# Mutations in a minibinder against type III pantothenate kinase

Target, type III pantothenate kinase from Bacteroidales: MHPGRDLLVIDAGTAITFELIEASGLYVGGNISPGLTTRFKALNFYTKRLPLVTEQEDVPLIGRHTEEAVRAGVVNGMIYEIRGYMETLRERYPDLLVFLTGGHSFYFERRLKKHTFAGLYADINLVLTGLNRILEYNVEN

Starting binder: DEELRRLLKEFQRMVKEGASKEELEKFKKKVVRAIAEYERQGKDTREIRALLAYAKIVIFLNR

Predicted complex (target, then binder):
């Protein structure tokens, strides 16, 4: 039986969500922010002159014209959000396992350092152990 | 409580039997709907949200 781990699950979909589960099985909570495409659509929809921008592989830190400024701001802003949550939470949870999933997961994974996400440490037994803990608590007479 | 137990057992079976990504995505949507119902009823959602997070991990492992 594998020991439990503290888990941060990041889902980069329509929204980007951050969910924290402690090794004990305790669900601490989670945060919700707009996802990549949602941020691009919001800027186009709510501001009068901003074009509808899509992601690209090459994104500068500082945009040099309007389209680049939108892309850089949205993409780098989300990278900083992901990095910030991981770095801050690892202060309290030094062995935190971080999972990045969702439709834009590969896009952000390529832009973040490799050693920051679960890989060789994650397997199906991690999930089965967690499910059994919840079941034991909820199935007892 | 009974709904949570049913969902947990269903998911546990799916994991052990190697459910497809499509089946897992469908299950994830079912859990999201159940969370919304728990909220309308004023029920604690921490355990069912943990279930949702585990479903996301299994989808990650199958990517």
């Amino acid at each position: 039986m594998h020991p439990g781990r503290d888990l941060l699950v990041i889902d980069a979909g329509t929204a980007i969500t951050f969910e924290l589960i402690e090794a004990s099985g305790l669900y601490v909570g989670g945060n919700i922010s707009p996802g990549l495409t949602t941020r691009f659509k919001a800027l186009n929809f709510y501001t009068k002159r901003l074009p509808l921008v899509t992601e690209q592989e090459d994104v500068p830190l500082i945009g040099r014209h309007t389209e680049e400024a939108v892309r850089a701001g949205v993409v780098n802003g989300m990278i900083y959000e992901i990095r910030g949550y991981m770095e801050t939470l690892r202060e309290r949870y030094p062995d935190l396992l971080v999972f990045l999933t969702g439709g834009h997961s590969f896009y952000f994974e390529r832009r973040l350092k490799k050693h920051t996400f679960a890989g060789l440490y994650a397997d199906i037994n991690l999930v089965l152990t967690g499910l059994n803990r919840i079941l034991e608590y909820n199935v007892e007479n | 409580d009974e709904e949570l137990r049913r969902l947990l057992k269903e998911f546990q079976r799916m994991v052990k039997e190697g459910a497809s990504k499509e089946e897992l995505e469908k299950f994830k949507k079912k859990v999201v709907r159940a969370i919304a119902e728990y909220e309308r009823q004023g029920k604690d959602t921490r355990e069912i949200r943990a279930l949702l997070a585990y479903a996301k991990i299994v989808i990650f492992l199958n990517r």

None of these binders was made or assayed; all structures and outcomes are predictions.

## D1A, L51A and F60R

Binder F60 lay against target F99, L100 and T101, while D1 and L51 grazed target N138 and L131, respectively. The variant greatly reduced predicted binding relative to the starting design, which remained the baseline. It could not be placed reliably on the target, but a charge beside target F99 may have been costly.

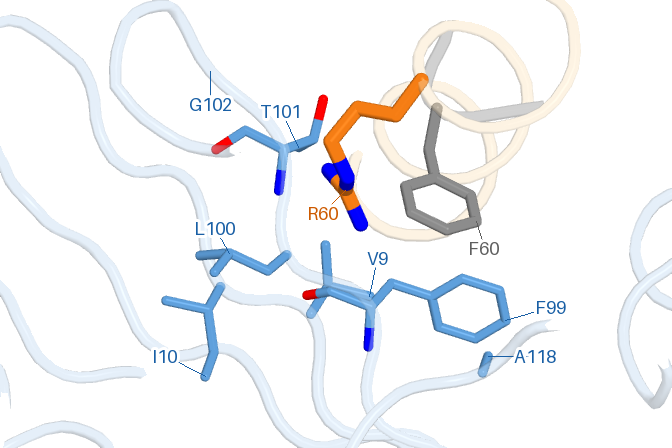
F60R, overlaid on the starting pose near target F99, L100 and T101, with the old side chain gray, the new orange and target residues blue. Dashes in these pictures mark polar contacts in a single prediction; the description keeps to bonds found in a majority of the models.

## E47N and F60L

Binder E47 touched target I134 and hydrogen-bonded to N138; F60 covered the target's F99–T101 strand. With these mutations, predicted binding improved, and the variant became the baseline. N47 retained target I134 without the hydrogen bond, and L60 retained target F99 and T101. Leucine may have fitted the strand better, although neither mutation was isolated.

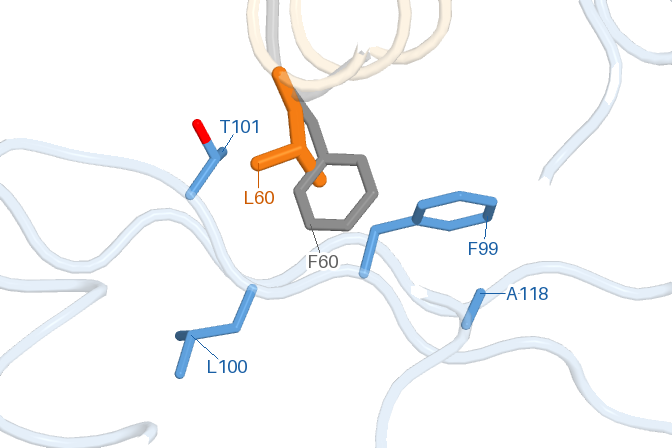
F60L beside target F99, L100 and T101.

## E2P, L8I and F11L

Binder E2 had no lasting contact, L8 met target I134 and L135, and F11 met target L131. The variant was predicted to bind comparably to the baseline and was set aside. I8 added target L131, which L11 also touched, suggesting that this patch did not require an aromatic ring.

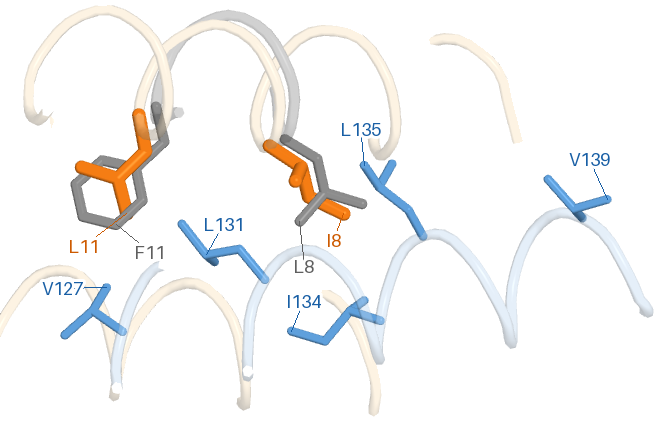
L8I and F11L near target L131, I134 and L135.

## L8I and K30R

Binder L8 rested on target I134 and L135, while K30 made no consistent contact. Modelled affinity held steady, and the baseline stood. I8 again added target L131, and R30 stayed clear of the interface. Leucine and isoleucine appeared interchangeable here.

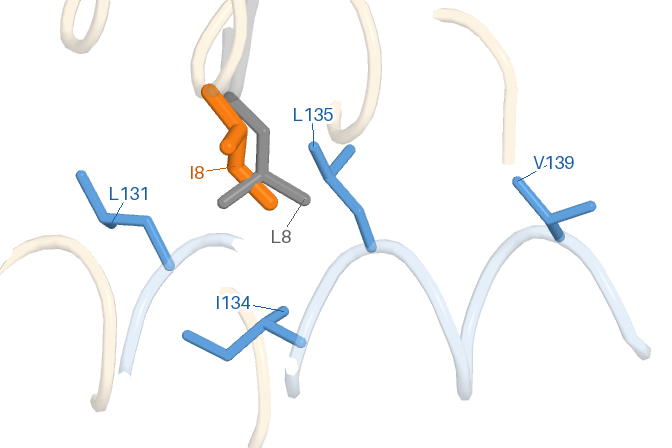
L8I beside target L131, I134 and L135.

## F11L, K16L and V58A

Binder F11, K16 and V58 contacted target L131, L128 and V127, respectively. The mutations improved predicted binding and were carried forward. L11 and L16 kept those partners, A58 only brushed target V127, and binder K28 gained a salt bridge to target D11. Leucine plausibly suited the nonpolar target L128 better than lysine, while alanine may have let the helices settle closer.

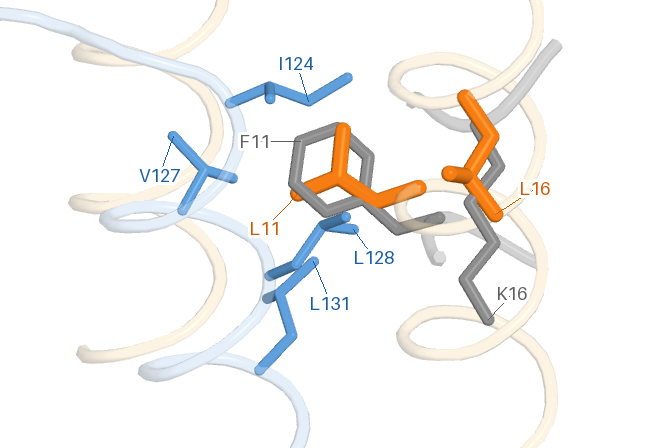
F11L and K16L near target L128 and L131.

## D1Q, A50Y and L60R

Binder D1 grazed target N138, A50 met target Y27 and I134, and L60 met target F99 and T101. With these mutations, predicted binding weakened sharply, and none was kept. Q1 reached target N141, and Y50 hydrogen-bonded to the target's G25 backbone. R60 formed a salt bridge with target E109 but left F99. The new polar contacts may not have repaid lost packing there and along the binder's first helix.

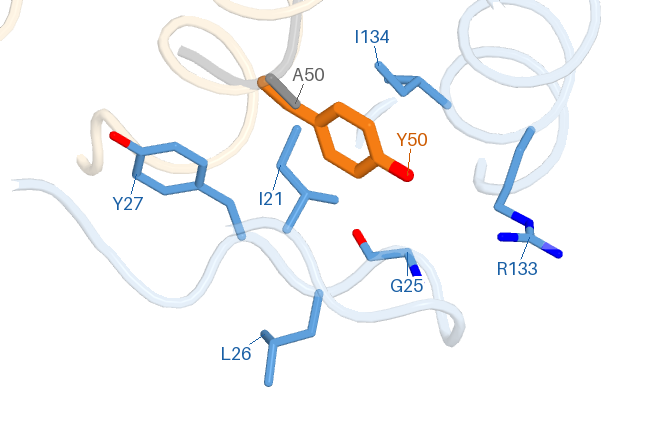
A50Y among target I21, G25, Y27 and I134.

## D1N, R5I and R46M

Binder D1 grazed target N138, R5 skimmed target L135 and V139, and R46 lay on target Y27. The variant was a much weaker predicted binder and was discarded. N1 had no stable partner, I5 met target N138, and M46 kept target Y27. Binder L8 and Q12 lost target L131, suggesting a less well seated first helix.

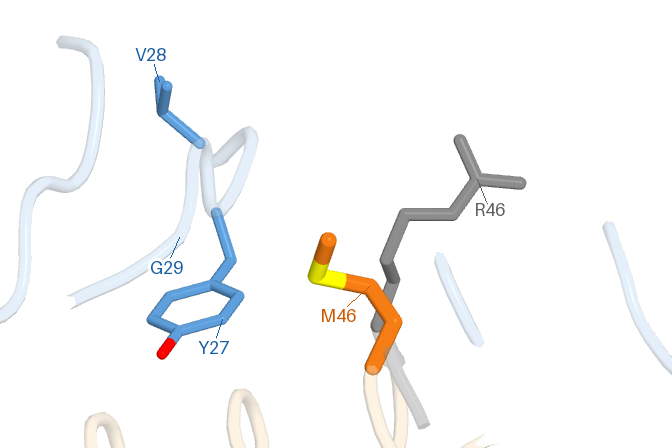
R46M beside target Y27, V28 and G29.

## L16K, A53I and A58V

Binder L16 touched target L128, A53 touched target I21, and A58 brushed target V127. Computed affinity fell, so the baseline was retained. I53 reached target V9, E19 and I21, but the binder shifted: K16 lost steady contact and V58 only grazed target L128. Added bulk at 53 or 58 may have displaced it.

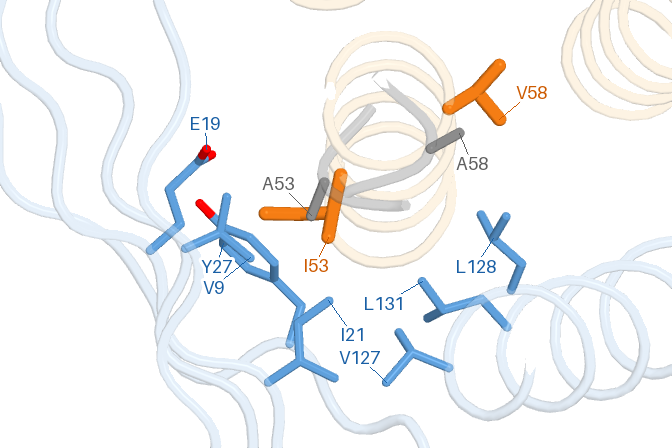
A53I and A58V near target V9, I21, V127 and L128.

## R5L, N47I and A58W

Binder R5 skimmed target L135 and V139, N47 met target I134 and Y137, and A58 brushed target V127. The mutations greatly reduced predicted binding and were dropped. L5 remained peripheral, I47 lost target I134, and W58 pressed against target I124 and V127. Tryptophan was plausibly too large for a position where alanine had sufficed.

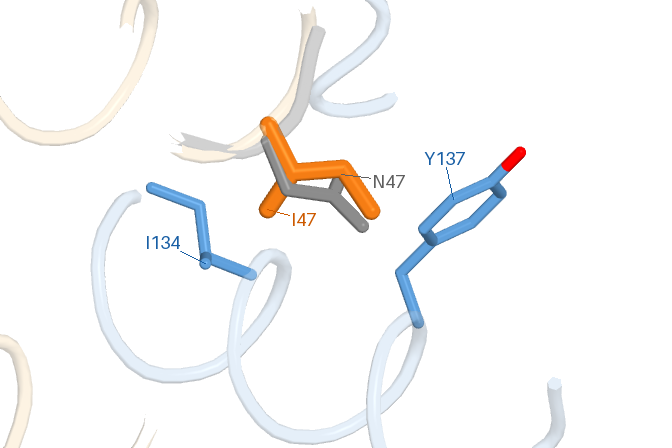
N47I beside target I134 and Y137.

## Q12V, L16E and R46F

Binder Q12 touched target L128 and L131 and hydrogen-bonded to N132; L16 met target L128, and R46 met target Y27. With these mutations, modelled binding weakened, leaving the baseline unchanged. F46 added target V28, but V12 kept only target L131, and E16 placed a charge against target L128. That mismatch or the missing hydrogen bond could explain the decline.

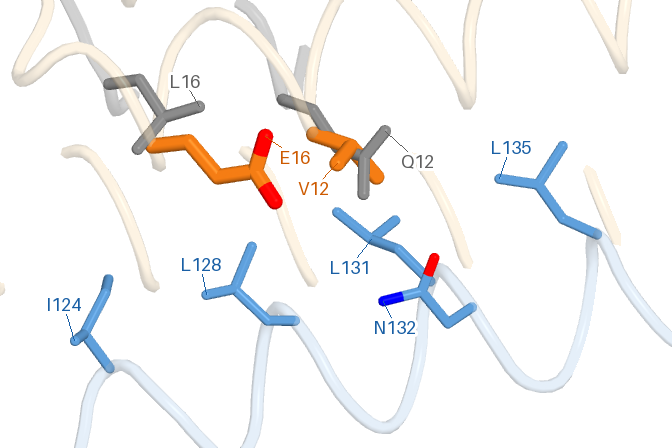
Q12V and L16E near target L128, L131 and N132.

## L11F, R49H and Y54R

Binder L11 met target L131, R49 met target Y27, and Y54 nestled among target L7, V127, G130, L131 and I134. The variant was predicted to bind far more weakly and was rejected. F11 added target V127 and H49 retained target Y27, but R54 held only target L131. Since F11 had been tolerated earlier, replacing the ring at 54 with a charge seemed a likelier cause.

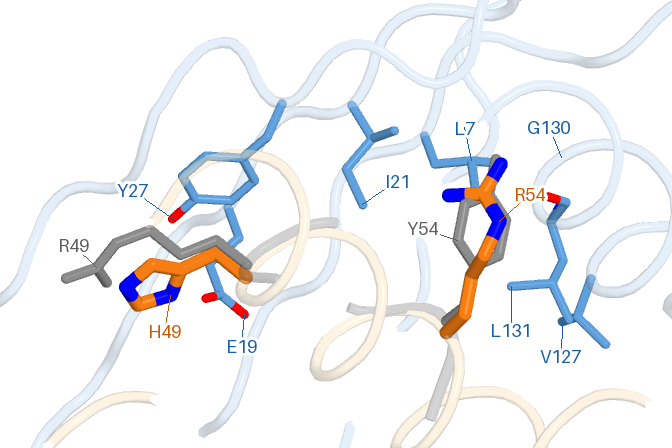
Y54R and R49H near target L7, Y27, V127 and L131.

## L16V and Y54F

Binder L16 touched target L128, and Y54 occupied the hydrophobic site between target L7 and the V127–I134 stretch. Expected affinity held steady, and the baseline stayed. Both replacements preserved their contacts, suggesting that the ring at 54 mattered more than its hydroxyl.

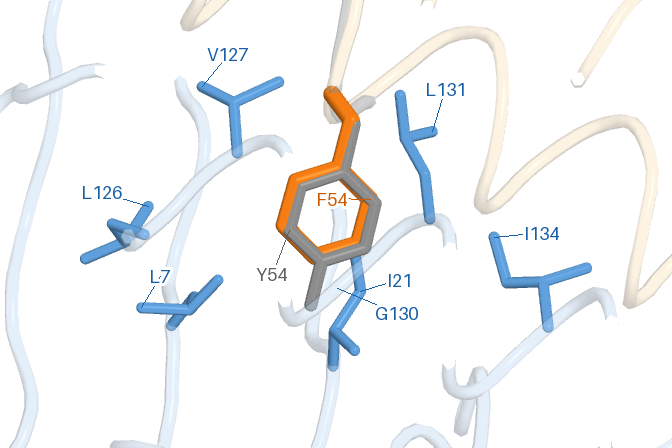
Y54F among target L7, V127, G130, L131 and I134.

## L8I, V32E and I57V

Binder L8 met target L131, I134 and L135; V32 had no lasting contact; and I57 met target V9, F99, L126 and V127. The variant improved predicted binding and became the baseline. I8 kept the same partners, and E32 stayed off the interface. V57 retained only target F99 and V127, while binder A58 and L61 gained packing against target V127 and G119, respectively. The smaller valine may have let its neighbours approach, although V32E could also have contributed.

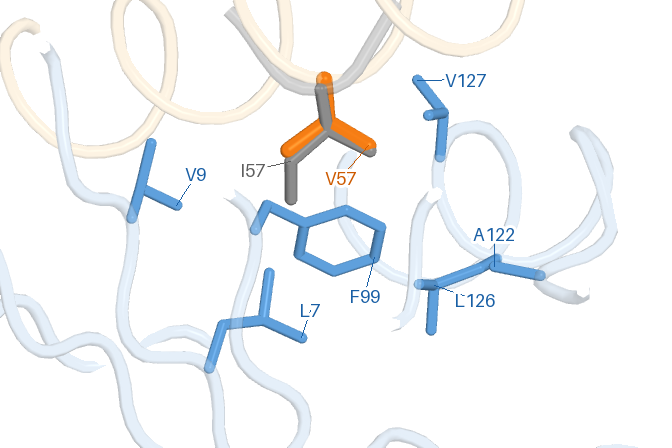
I57V near target V9, F99, L126 and V127.

## R49L, V57I and L60Y

Binder R49 lay on target Y27, V57 on target F99 and V127, and L60 on target F99 and G119. With these mutations, predicted binding weakened, and none was adopted. L49 kept target Y27 and I57 regained target V9, but both Y60 and binder L61 lost target G119. Larger side chains may have lifted this end of the helix.

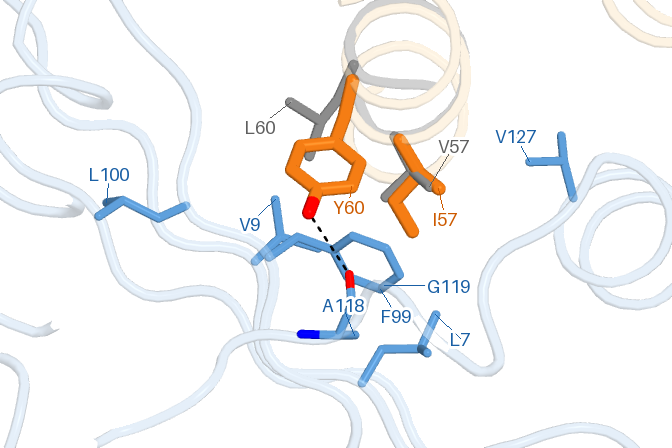
L60Y and V57I near target V9, F99, G119 and V127.

## R49W and L61Y

Binder R49 contacted target Y27, and L61 contacted target G119, A122 and I124. The variant was a much weaker predicted binder than the baseline and was discarded. W49 added target E19, while Y61 exchanged target G119 for D123 and V127. The contacts did not explain so large a loss.

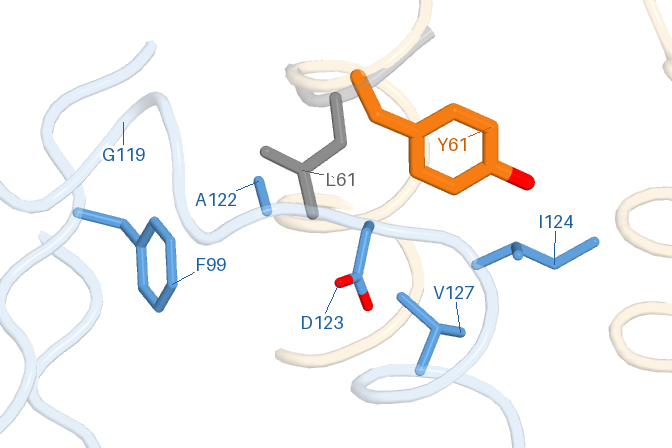
L61Y near target G119, A122, D123 and I124.

## Q12K and K56Y

Binder Q12 touched target L131 and hydrogen-bonded to N132. Binder K56 lay against target V9 and T101 and formed salt bridges with D11 and E19. Computed affinity fell steeply, and the baseline stood. No reliable bound arrangement emerged. Losing the positive charge beside the target's acidic pair was a plausible cause, though Q12K was not separated from it.

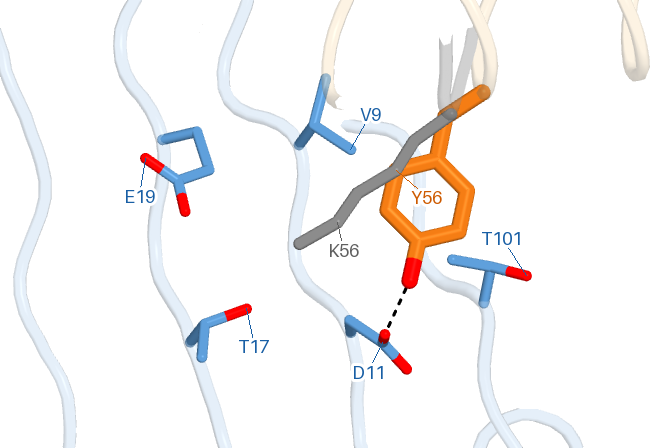
K56Y near target V9, D11, E19 and T101.

## Final design and target preferences

The best design came from the L8I, V32E and I57V variant and also carried F11L, K16L, E47N, V58A and F60L. It was predicted to bind far better than the start, with a confidently modelled interface.

Final binder: DEELRRLIKELQRMVLEGASKEELEKFKKKVERAIAEYERQGKDTRNIRALLAYAKVAILLNR

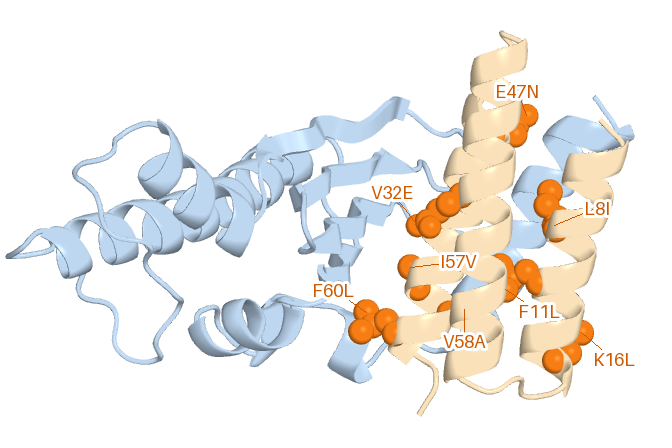
The final complex, with the target pale blue, the binder pale orange and side chains differing from the start as orange spheres.

Because mutations came in groups, preferences at individual positions remain inferences. On the binder's third helix, the predictions favored tyrosine or phenylalanine at 54 against the target's V127–I134 stretch, and lysine at 56 beside target D11 and E19. Around these they favored compact nonpolar residues: alanine at 50, 53 and 58, valine at 57, and leucine at 60 and 61. The best design also kept arginine at 46 and 49 over target Y27.

On the first helix, the predictions favored hydrophobic residues at 8, 11 and 16, facing target L128, L131, I134 and L135, with glutamine at 12 for target N132. They disfavored variants that put arginine at 54 or 60, charge at 16, tyrosine at 56, or added bulk at the compact positions, even when new contacts formed.